Student: The target is a GCN5-like N-acetyltransferase domain-containing protein from Betaproteobacteria: MITIRPATPEDLPALFAYLGEQLAENGRDGLLFQPMAPTTEGVPLAMRERFSAGMTSSPGHPGWRHVWIALDDDGAIAGHIDLRGRPEPASSHRTLLGMGVRHDLRRAGIGTRLVQEALAWARASGFAWVDLEVLSQNHKARALYVRMGFVETGEVPDLYRIEGQSIGAVSMSLRM

The starting minibinder is: MPNFNEMSIEEKEAYAKEKGLTDEDLERLKAGKANPAVAEPFRERTGLSAEFFFLLFGDLFFV

In silico complex, binder last:
């Protein structure tokens, strides 16, 4: 049984350990899903700072972030999703989405449930759009987002050069 | 070469300034962080990589 709930700051140590395990999978089978070199050193400090500060900020404040975690029967984190503010005040009607699901559980529909939870919250909170970025080669994530109603709004080829690899990114959006 | 993964946001900003960026440059980069045209002149001038700027301003995409 998978339970989904909002994360609190008390969840951050476990969340960062979980995210560090996911980052260690970046580049598995030659496939990057983050525009950074593969690492086993855990979540970069600057990103941990952004999560911590964002989760203590209310929506509408600079840097805000709302996080959900999916928990298995043992209380271990099986996935996460967040919504966060765009940097410009003129874009406050939009929110950015990021997510991950534990590799061995990606066929169990957890990704769909996480997206549904975040979209329900975004709609209830009055956001007009949800936006995301995904690496062009991440076809499974792109397919999930299309099934959830996102539309690809553009692709920037060769956006990143990581360990000699040229990596593009796709922007996707959902109108609430 | 510094371990950029263990640098705080403040330390990364200080490092970028050491490489020649101003506070105004960093604010422009922050506002346009996903736009390669905004970042390219600064990358060329400083020698800092797109990965460095992703680690400074970017966020986890994931799956």
């Amino acid at each position: 049984m998978i339970t989904i709930r909002p994360a609190t700051p008390e969840d951050l140590p476990a969340l960062f350990a979980y995210l560090g395990e996911q980052l260690a999978e970046n580049g598995r089978d030659g496939l990057l899903f983050q525009p950074m070199a593969p690492t086993t050193e855990g979540v970069p400090l600057a990103m941990r700072e952004r999560f911590s500060a964002g989760m203590t900020s209310s929506p509408g404040h600079p840097g805000w972030r709302h996080v959900w975690i999916a928990l298995d029967d043992d209380g271990a984190i099986a996935g996460h999703i967040d919504l966060r503010g765009r940097p410009e005040p003129a874009s406050s009607h939009r929110t950015l989405l990021g997510m991950g699901v534990r590799h061995d559980l990606r066929r169990a529909g957890i990704g769909t449930r996480l997206v549904q939870e975040a979209l329900a919250w975004a709609r209830a909170s009055g956001f007009a759009w949800v936006d995301l970025e995904v690496l062009s080669q991440n076809h499974k994530a792109r397919a999930l987002y299309v099934r959830m109603g996102f539309v690809e709004t553009g692709e920037v080829p060769d956006l990143y050069r990581i360990e000699g690899q040229s990596i593009g990114a796709v922007s996707m959006s959902l109108r609430m | 070469m510094p371990n950029f993964n263990e640098m705080s946001i403040e330390e990364k900003e200080a490092y970028a300034k050491e490489k020649g960026l101003t506070d105004e440059d960093l604010e422009r980069l922050k506002a346009g962080k996903a736009n390669p045209a905004v970042a390219e002149p600064f990358r060329e001038r400083t020698g800092l990589s797109a990965e460095f700027f992703f680690l400074l301003f970017g966020d986890l995409f994931f799956v």

Where do they meet?

Tutor: The binder's N-terminal region lies along target E41 to E49. Its tail, residues 59 to 63, reaches past target R65 and R84 into a largely hydrophobic cleft around L19, F33 and M99. All structures and binding outcomes here are computed estimates, and none has been measured.

Student: The starting design is our baseline. What happens with the binder substitutions E51D/D59M?

Tutor: Binder E51 touches target M36 and A37, while D59 forms salt bridges with target R65 and R84. The modelled interaction gets far weaker, with no reliable placement. Methionine cannot pair with arginines, a possible cause, though both substitutions are suspects.

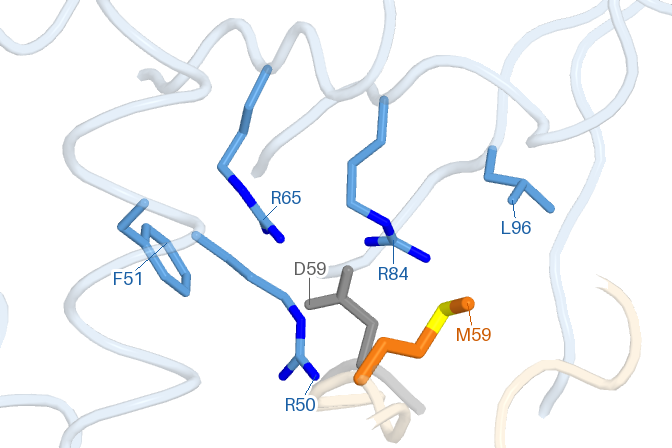
D59M near target R50, R65 and R84, with the old side chain gray, the new one orange and target residues blue. Each close-up shows one of several predicted models, with close polar atoms joined by dashes; the description keeps to bonds found in a majority of the models.

Student: And A31R/L60F?

Tutor: A31 grazes target P87 and E88; L60 rests against target L19, Q34, M47 and F51. This is a better predicted binder and becomes the baseline. R31 forms a salt bridge with target E88, and F60 reaches target L23. Either charge pairing or the larger hydrophobe could help.

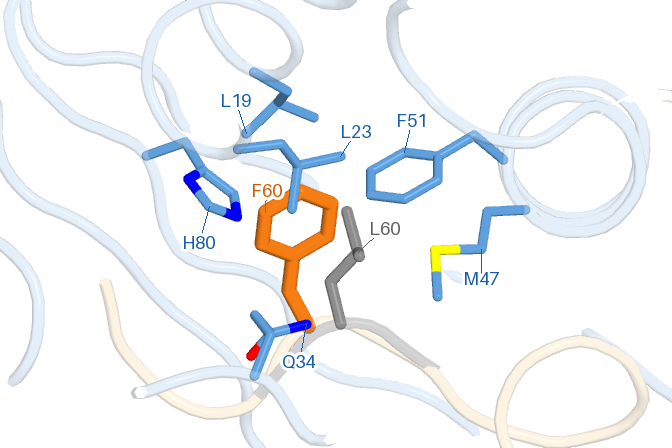
L60F among target L19, L23, Q34 and F51.

Student: What about S8I/I9H/D59E?

Tutor: S8 touches target L45, I9 meets target A46 and E49, and D59 pairs with target R50, R65 and R84. The design is a much poorer predicted binder, with no dependable pose. Glutamate keeps the charge, so its extra length or the N-terminal substitutions may be responsible.

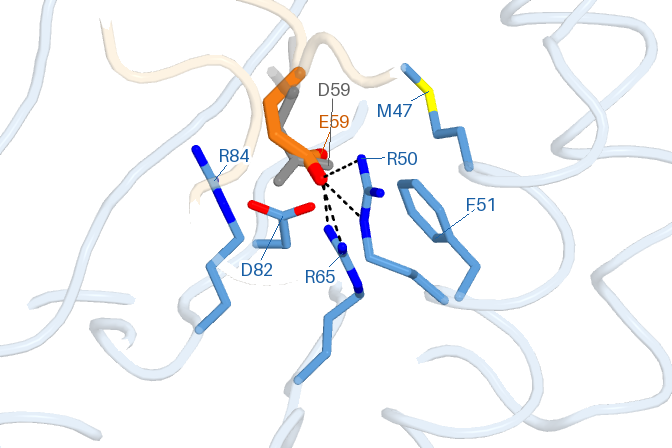
D59E beside target R50, R65 and R84.

Student: How does N3H/F61W fare?

Tutor: N3 hydrogen-bonds to target E41, and F61 lies against target P35 and E133 to L135. The modelled interaction weakens greatly. H3 has no lasting contact, while W61 trades target V134 and L135 for Y160. The lost bond or the bulkier ring could explain it.

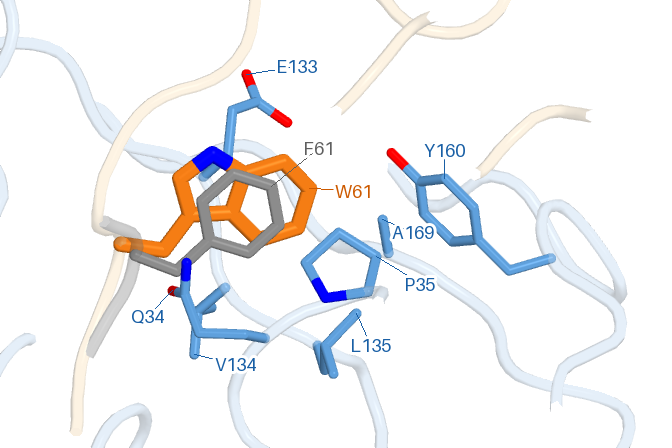
F61W near target P35, E133, V134 and Y160.

Student: What does K12M/A37L do?

Tutor: K12 brushes target A46, and A37 makes no consistent contact. The modelled interaction gets stronger, so both carry forward. M12 remains peripheral, but L37 meets target L159. That added hydrophobic contact is a plausible reason, though not isolated here.

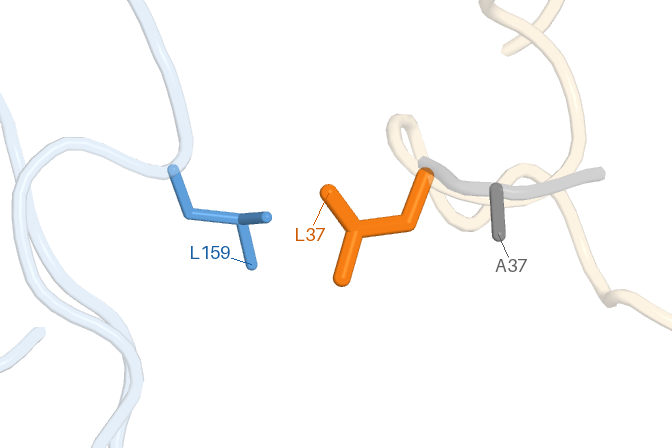
A37L beside target L159, with the old binder overlaid on the new pose.

Student: And R31N/E51D?

Tutor: In this baseline, R31 only skims target P87 and E88, and E51 skims target A37. The prediction is about unchanged, so the baseline stays. N31 remains marginal and D51 has no stable contact. Tolerating E51D here points toward D59M as the earlier problem.

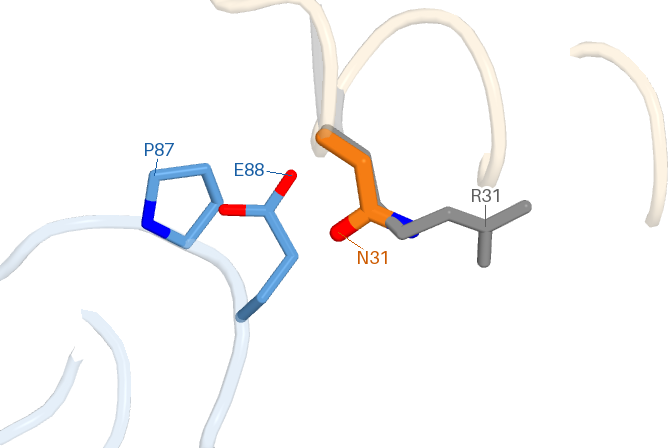
R31N near target P87 and E88.

Student: What about N5L/F62W?

Tutor: N5 touches target P44 and bonds backbone to backbone with L45; F62 sits against target M99, A141, L144 and Y145. Predicted binding holds level, and neither is kept. L5 preserves the backbone bond, which needs no particular side chain. W62 moves to target P35, E133 and Y160, perhaps an even trade.

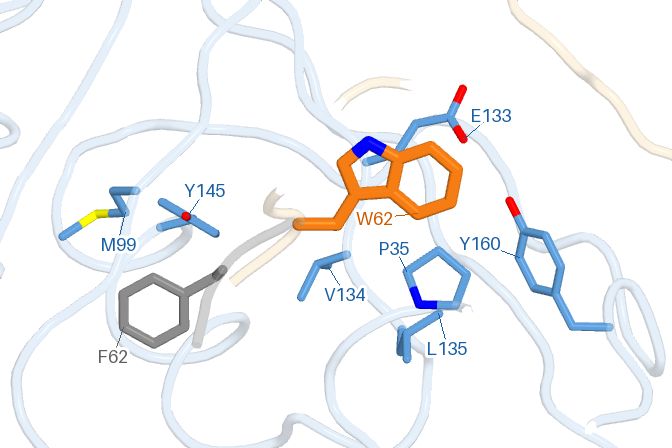
F62W near target P35, M99, E133 and Y160.

Student: How about I9T/F60I/F62L?

Tutor: I9 contacts target A46 and E49, F60 nestles among target L19, L23, Q34, V43 and F51, and F62 sits as before. The design is neither a better nor a poorer predicted binder, leaving the baseline in place. T9 hydrogen-bonds to target E49, I60 touches target L23, M47 and F51, and L62 shifts to target Q22, F33 and Q34. The cleft seems to accept several hydrophobic arrangements.

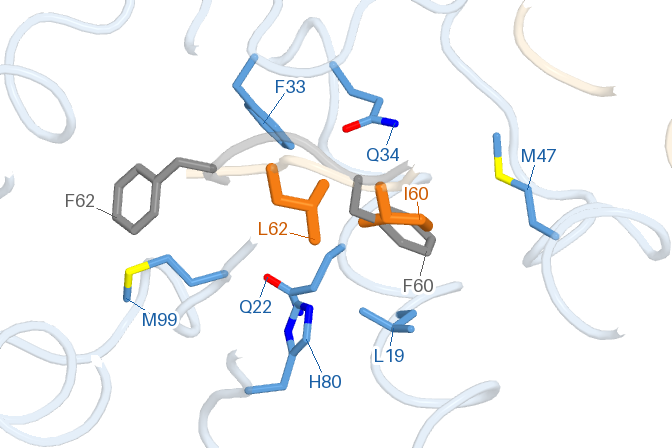
F62L and F60I near target Q22, F33, Q34 and M47.

Student: And L37A/F60L, which restores two starting residues?

Tutor: L37 touches target L159, and F60 occupies the cleft. The modelled interaction stays much the same; the baseline stands. A37 loses its contact, while L60 meets target L19, Q34 and M47. This cautions against crediting L37 or F60 alone for the earlier gains.

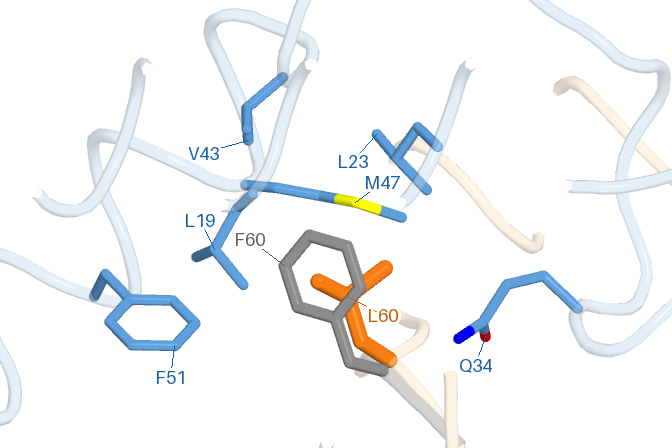
F60L among target L19, Q34, M47 and F51.

Student: What comes of F60M/F61Y?

Tutor: F60 lies by target L19 and L23, and F61 by target P35 and E133 to L135. Predicted binding hardly moves, so neither carries forward. M60 touches target L23 and M47. Y61 keeps the ring's contacts and hydrogen-bonds to target Y160, without evident net benefit.

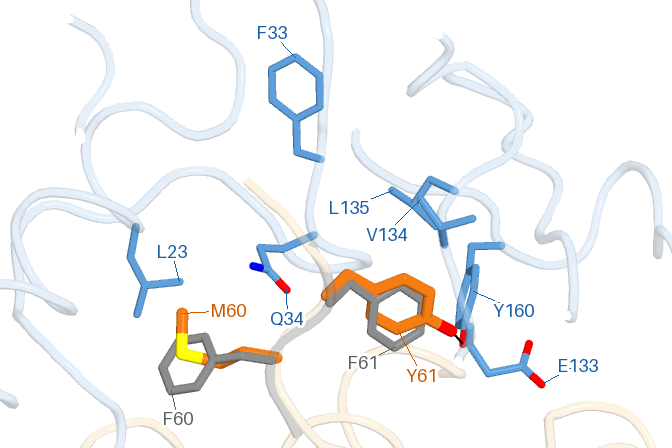
F61Y and F60M near target L23, E133, L135 and Y160.

Student: What about S8T/I9E/F57D?

Tutor: S8 meets target L45, I9 meets target A46 and E49, and F57 grazes target R50. The modelled interaction becomes far weaker, and no trustworthy pose emerges. E9 might repel target E49, or D57 might destabilize its own helix; the effects cannot be separated.

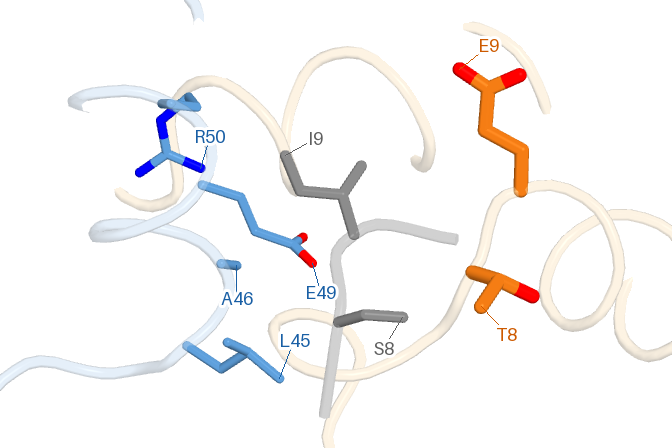
I9E and S8T near target L45, A46 and E49, with the variant overlaid on the earlier pose.

Student: And N5Q/E6T?

Tutor: N5 holds target P44 and L45, which E6 also brushes. This is an equivalent predicted binder, and the baseline remains. Q5 keeps the backbone bond and adds a hydrogen bond to target T39; T6 stays peripheral. Side-chain identity seems to matter little here.

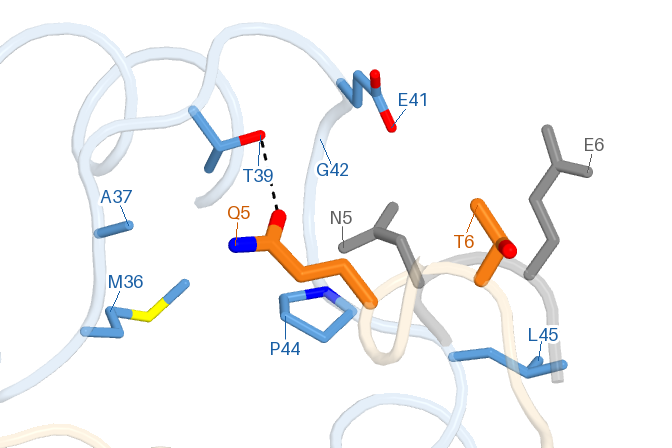
N5Q and E6T near target T39, E41, P44 and L45.

Student: How does E6D/E51Y/V63T do?

Tutor: E6 and E51 graze target L45 and A37 respectively; V63 touches target Q22 and bonds to the M99 backbone. The prediction shows no real change, so none is retained. D6 stays marginal and Y51 reaches target M36. T63 preserves the backbone bond, which may be what counts.

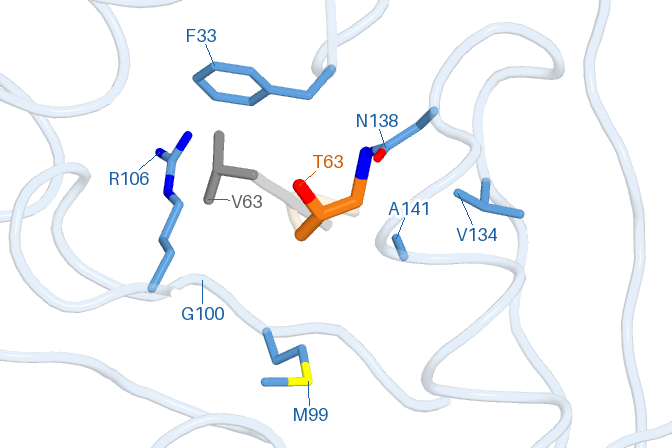
V63T near target M99, G100 and V134.

Student: What about E6Q/K33G/F54Y?

Tutor: E6 skims target L45, K33 touches target P87, and F54 lies against target P35, M36 and M47. The modelled interaction strengthens, making this the baseline. Q6 remains peripheral and G33 loses contact, while Y54 keeps its packing and hydrogen-bonds to target Q34. That bond may help, as might removing a negative charge near target E41.

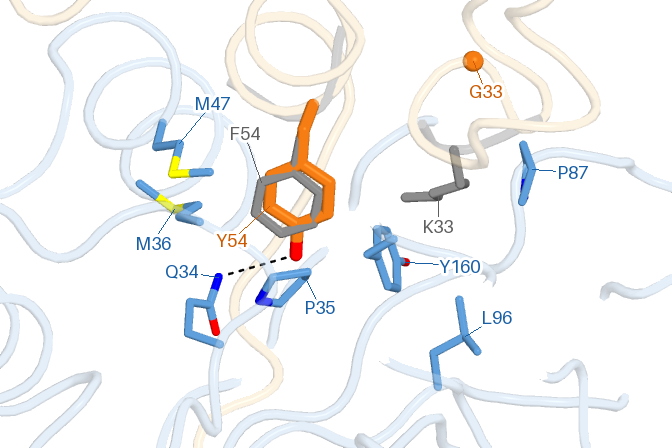
F54Y and K33G near target Q34, P35, M36 and P87.

Student: And K30M/R31T?

Tutor: K30 brushes target P87, while R31 touches it and now pairs with target E88. Predicted binding is comparable, and the baseline holds. M30 stays marginal; T31 touches both target residues without the salt bridge, which therefore looks dispensable.

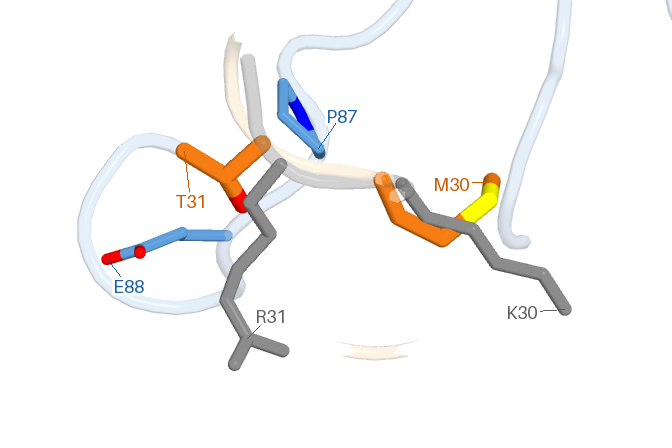
R31T and K30M beside target P87 and E88.

Student: What happens with N5H/F60K?

Tutor: N5 contacts target P44 and L45; F60 sits among target L19, L23, V43, M47 and F51. The result is a better predicted binder, and it takes over as baseline. H5 adds contact with target T39. K60 gives up the hydrophobic contacts and bonds to target Q34 through its backbone, while F61 moves in against target L19 and V43. The tail may fit better rearranged this way, though H5 could contribute.

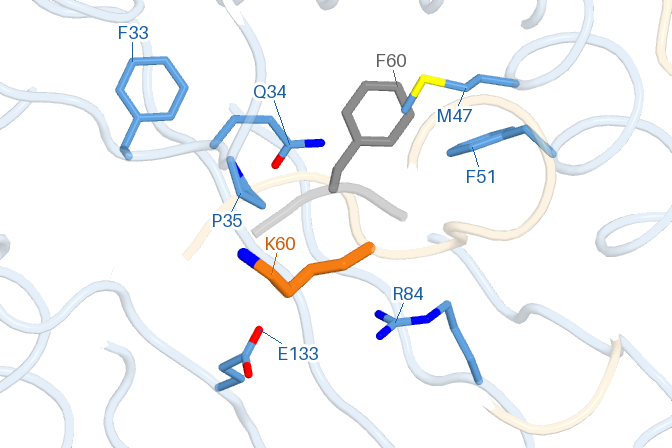
F60K near target Q34, M47 and F51.

Student: How about M12S/F62I?

Tutor: M12 grazes target A46; F62 now contacts target L19, Q22, L23, F33, Q34 and H80. The modelled interaction gets weaker. S12 has no regular contact, and I62 packs only against target F33. Isoleucine probably fills this space less well, although M12S may matter too.

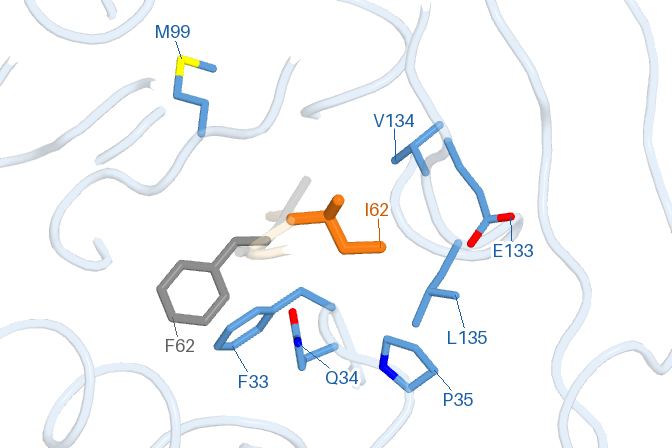
F62I near target F33, Q34 and M99.

Student: And P36V/G58R/F61V?

Tutor: P36 touches target L159 and Y160, G58's backbone bonds to target R50, and F61 packs among target L19, V43, M47 and F51. This is a far poorer predicted binder. V36 and R58 keep those contacts, but V61 only skims target Q34, G98 and M99. An underfilled cleft is a likely cause, though replacing proline and glycine could also strain the backbone.

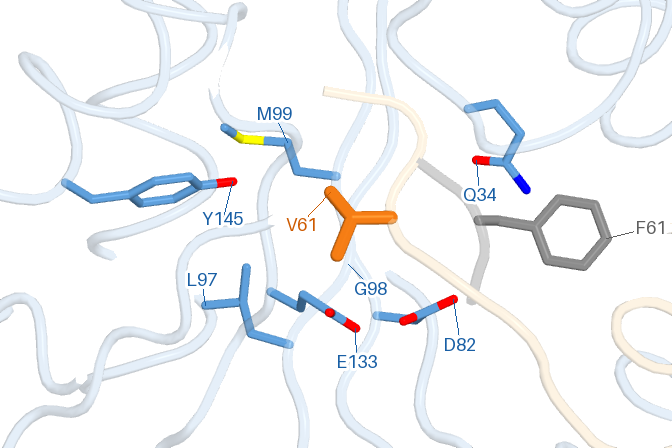
F61V near target Q34, G98 and M99.

Student: What about N35Q/F62Y?

Tutor: N35 brushes target L159, and F62 lies between target L19, L23, F33 and their neighbours. The modelled interaction weakens. Q35 hydrogen-bonds to target E88, while Y62 touches only target F33, Q34 and G100. Its hydroxyl may suit the hydrophobic pocket poorly, but it is not the only change.

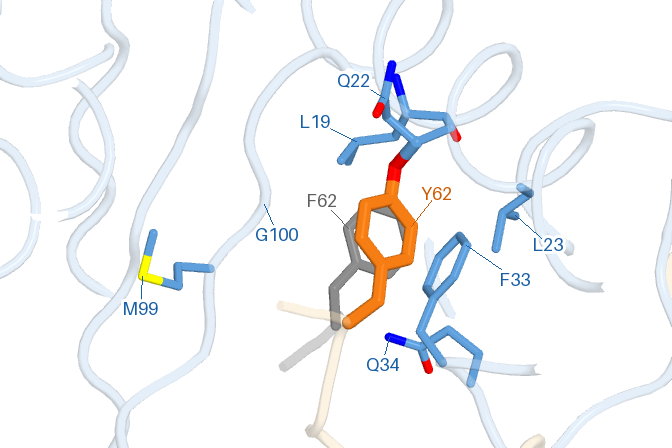
F62Y near target L19, L23, F33 and G100.

Student: Which design is best overall?

Tutor: The N5H/F60K design, a far better predicted binder than the start, with a confidently modelled interface. Altogether it carries N5H/E6Q/K12M/A31R/K33G/A37L/F54Y/L60K.

Its sequence is: MPNFHQMSIEEMEAYAKEKGLTDEDLERLKRGGANPLVAEPFRERTGLSAEFFYLLFGDKFFV

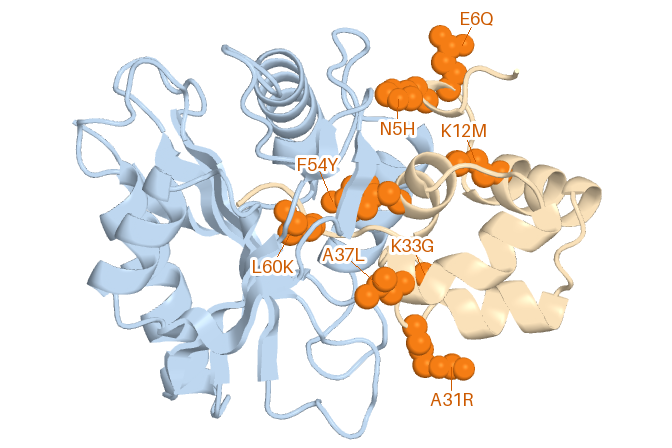
The final complex, with the target pale blue, the binder pale orange and side chains differing from the start as orange spheres.

Student: So what does this target want from a binder?

Tutor: The predictions favor a tail that fills the hydrophobic cleft, with phenylalanine at binder positions 61 and 62, aspartate at 59 beside target R84, and backbone bonds from 61 and 63 to target M99. Position 60 need not be hydrophobic when F61 fills its place. Y54 offers packing plus a hydrogen bond to target Q34, and P36 and L37 cover target L159. Backbone bonds from binder 5, 7 and 9 hold target L45, A46 and E49, while those from 55, 56 and 58 hold target R50. Binder positions 5, 6, 31 and 51 tolerate variety.

Since substitutions come in groups, the warnings are tentative. The predictions argue against replacing D59, putting histidine or glutamate at 9, or putting valine or tryptophan at 61. Once the tail has rearranged, they also disfavor isoleucine or tyrosine at 62.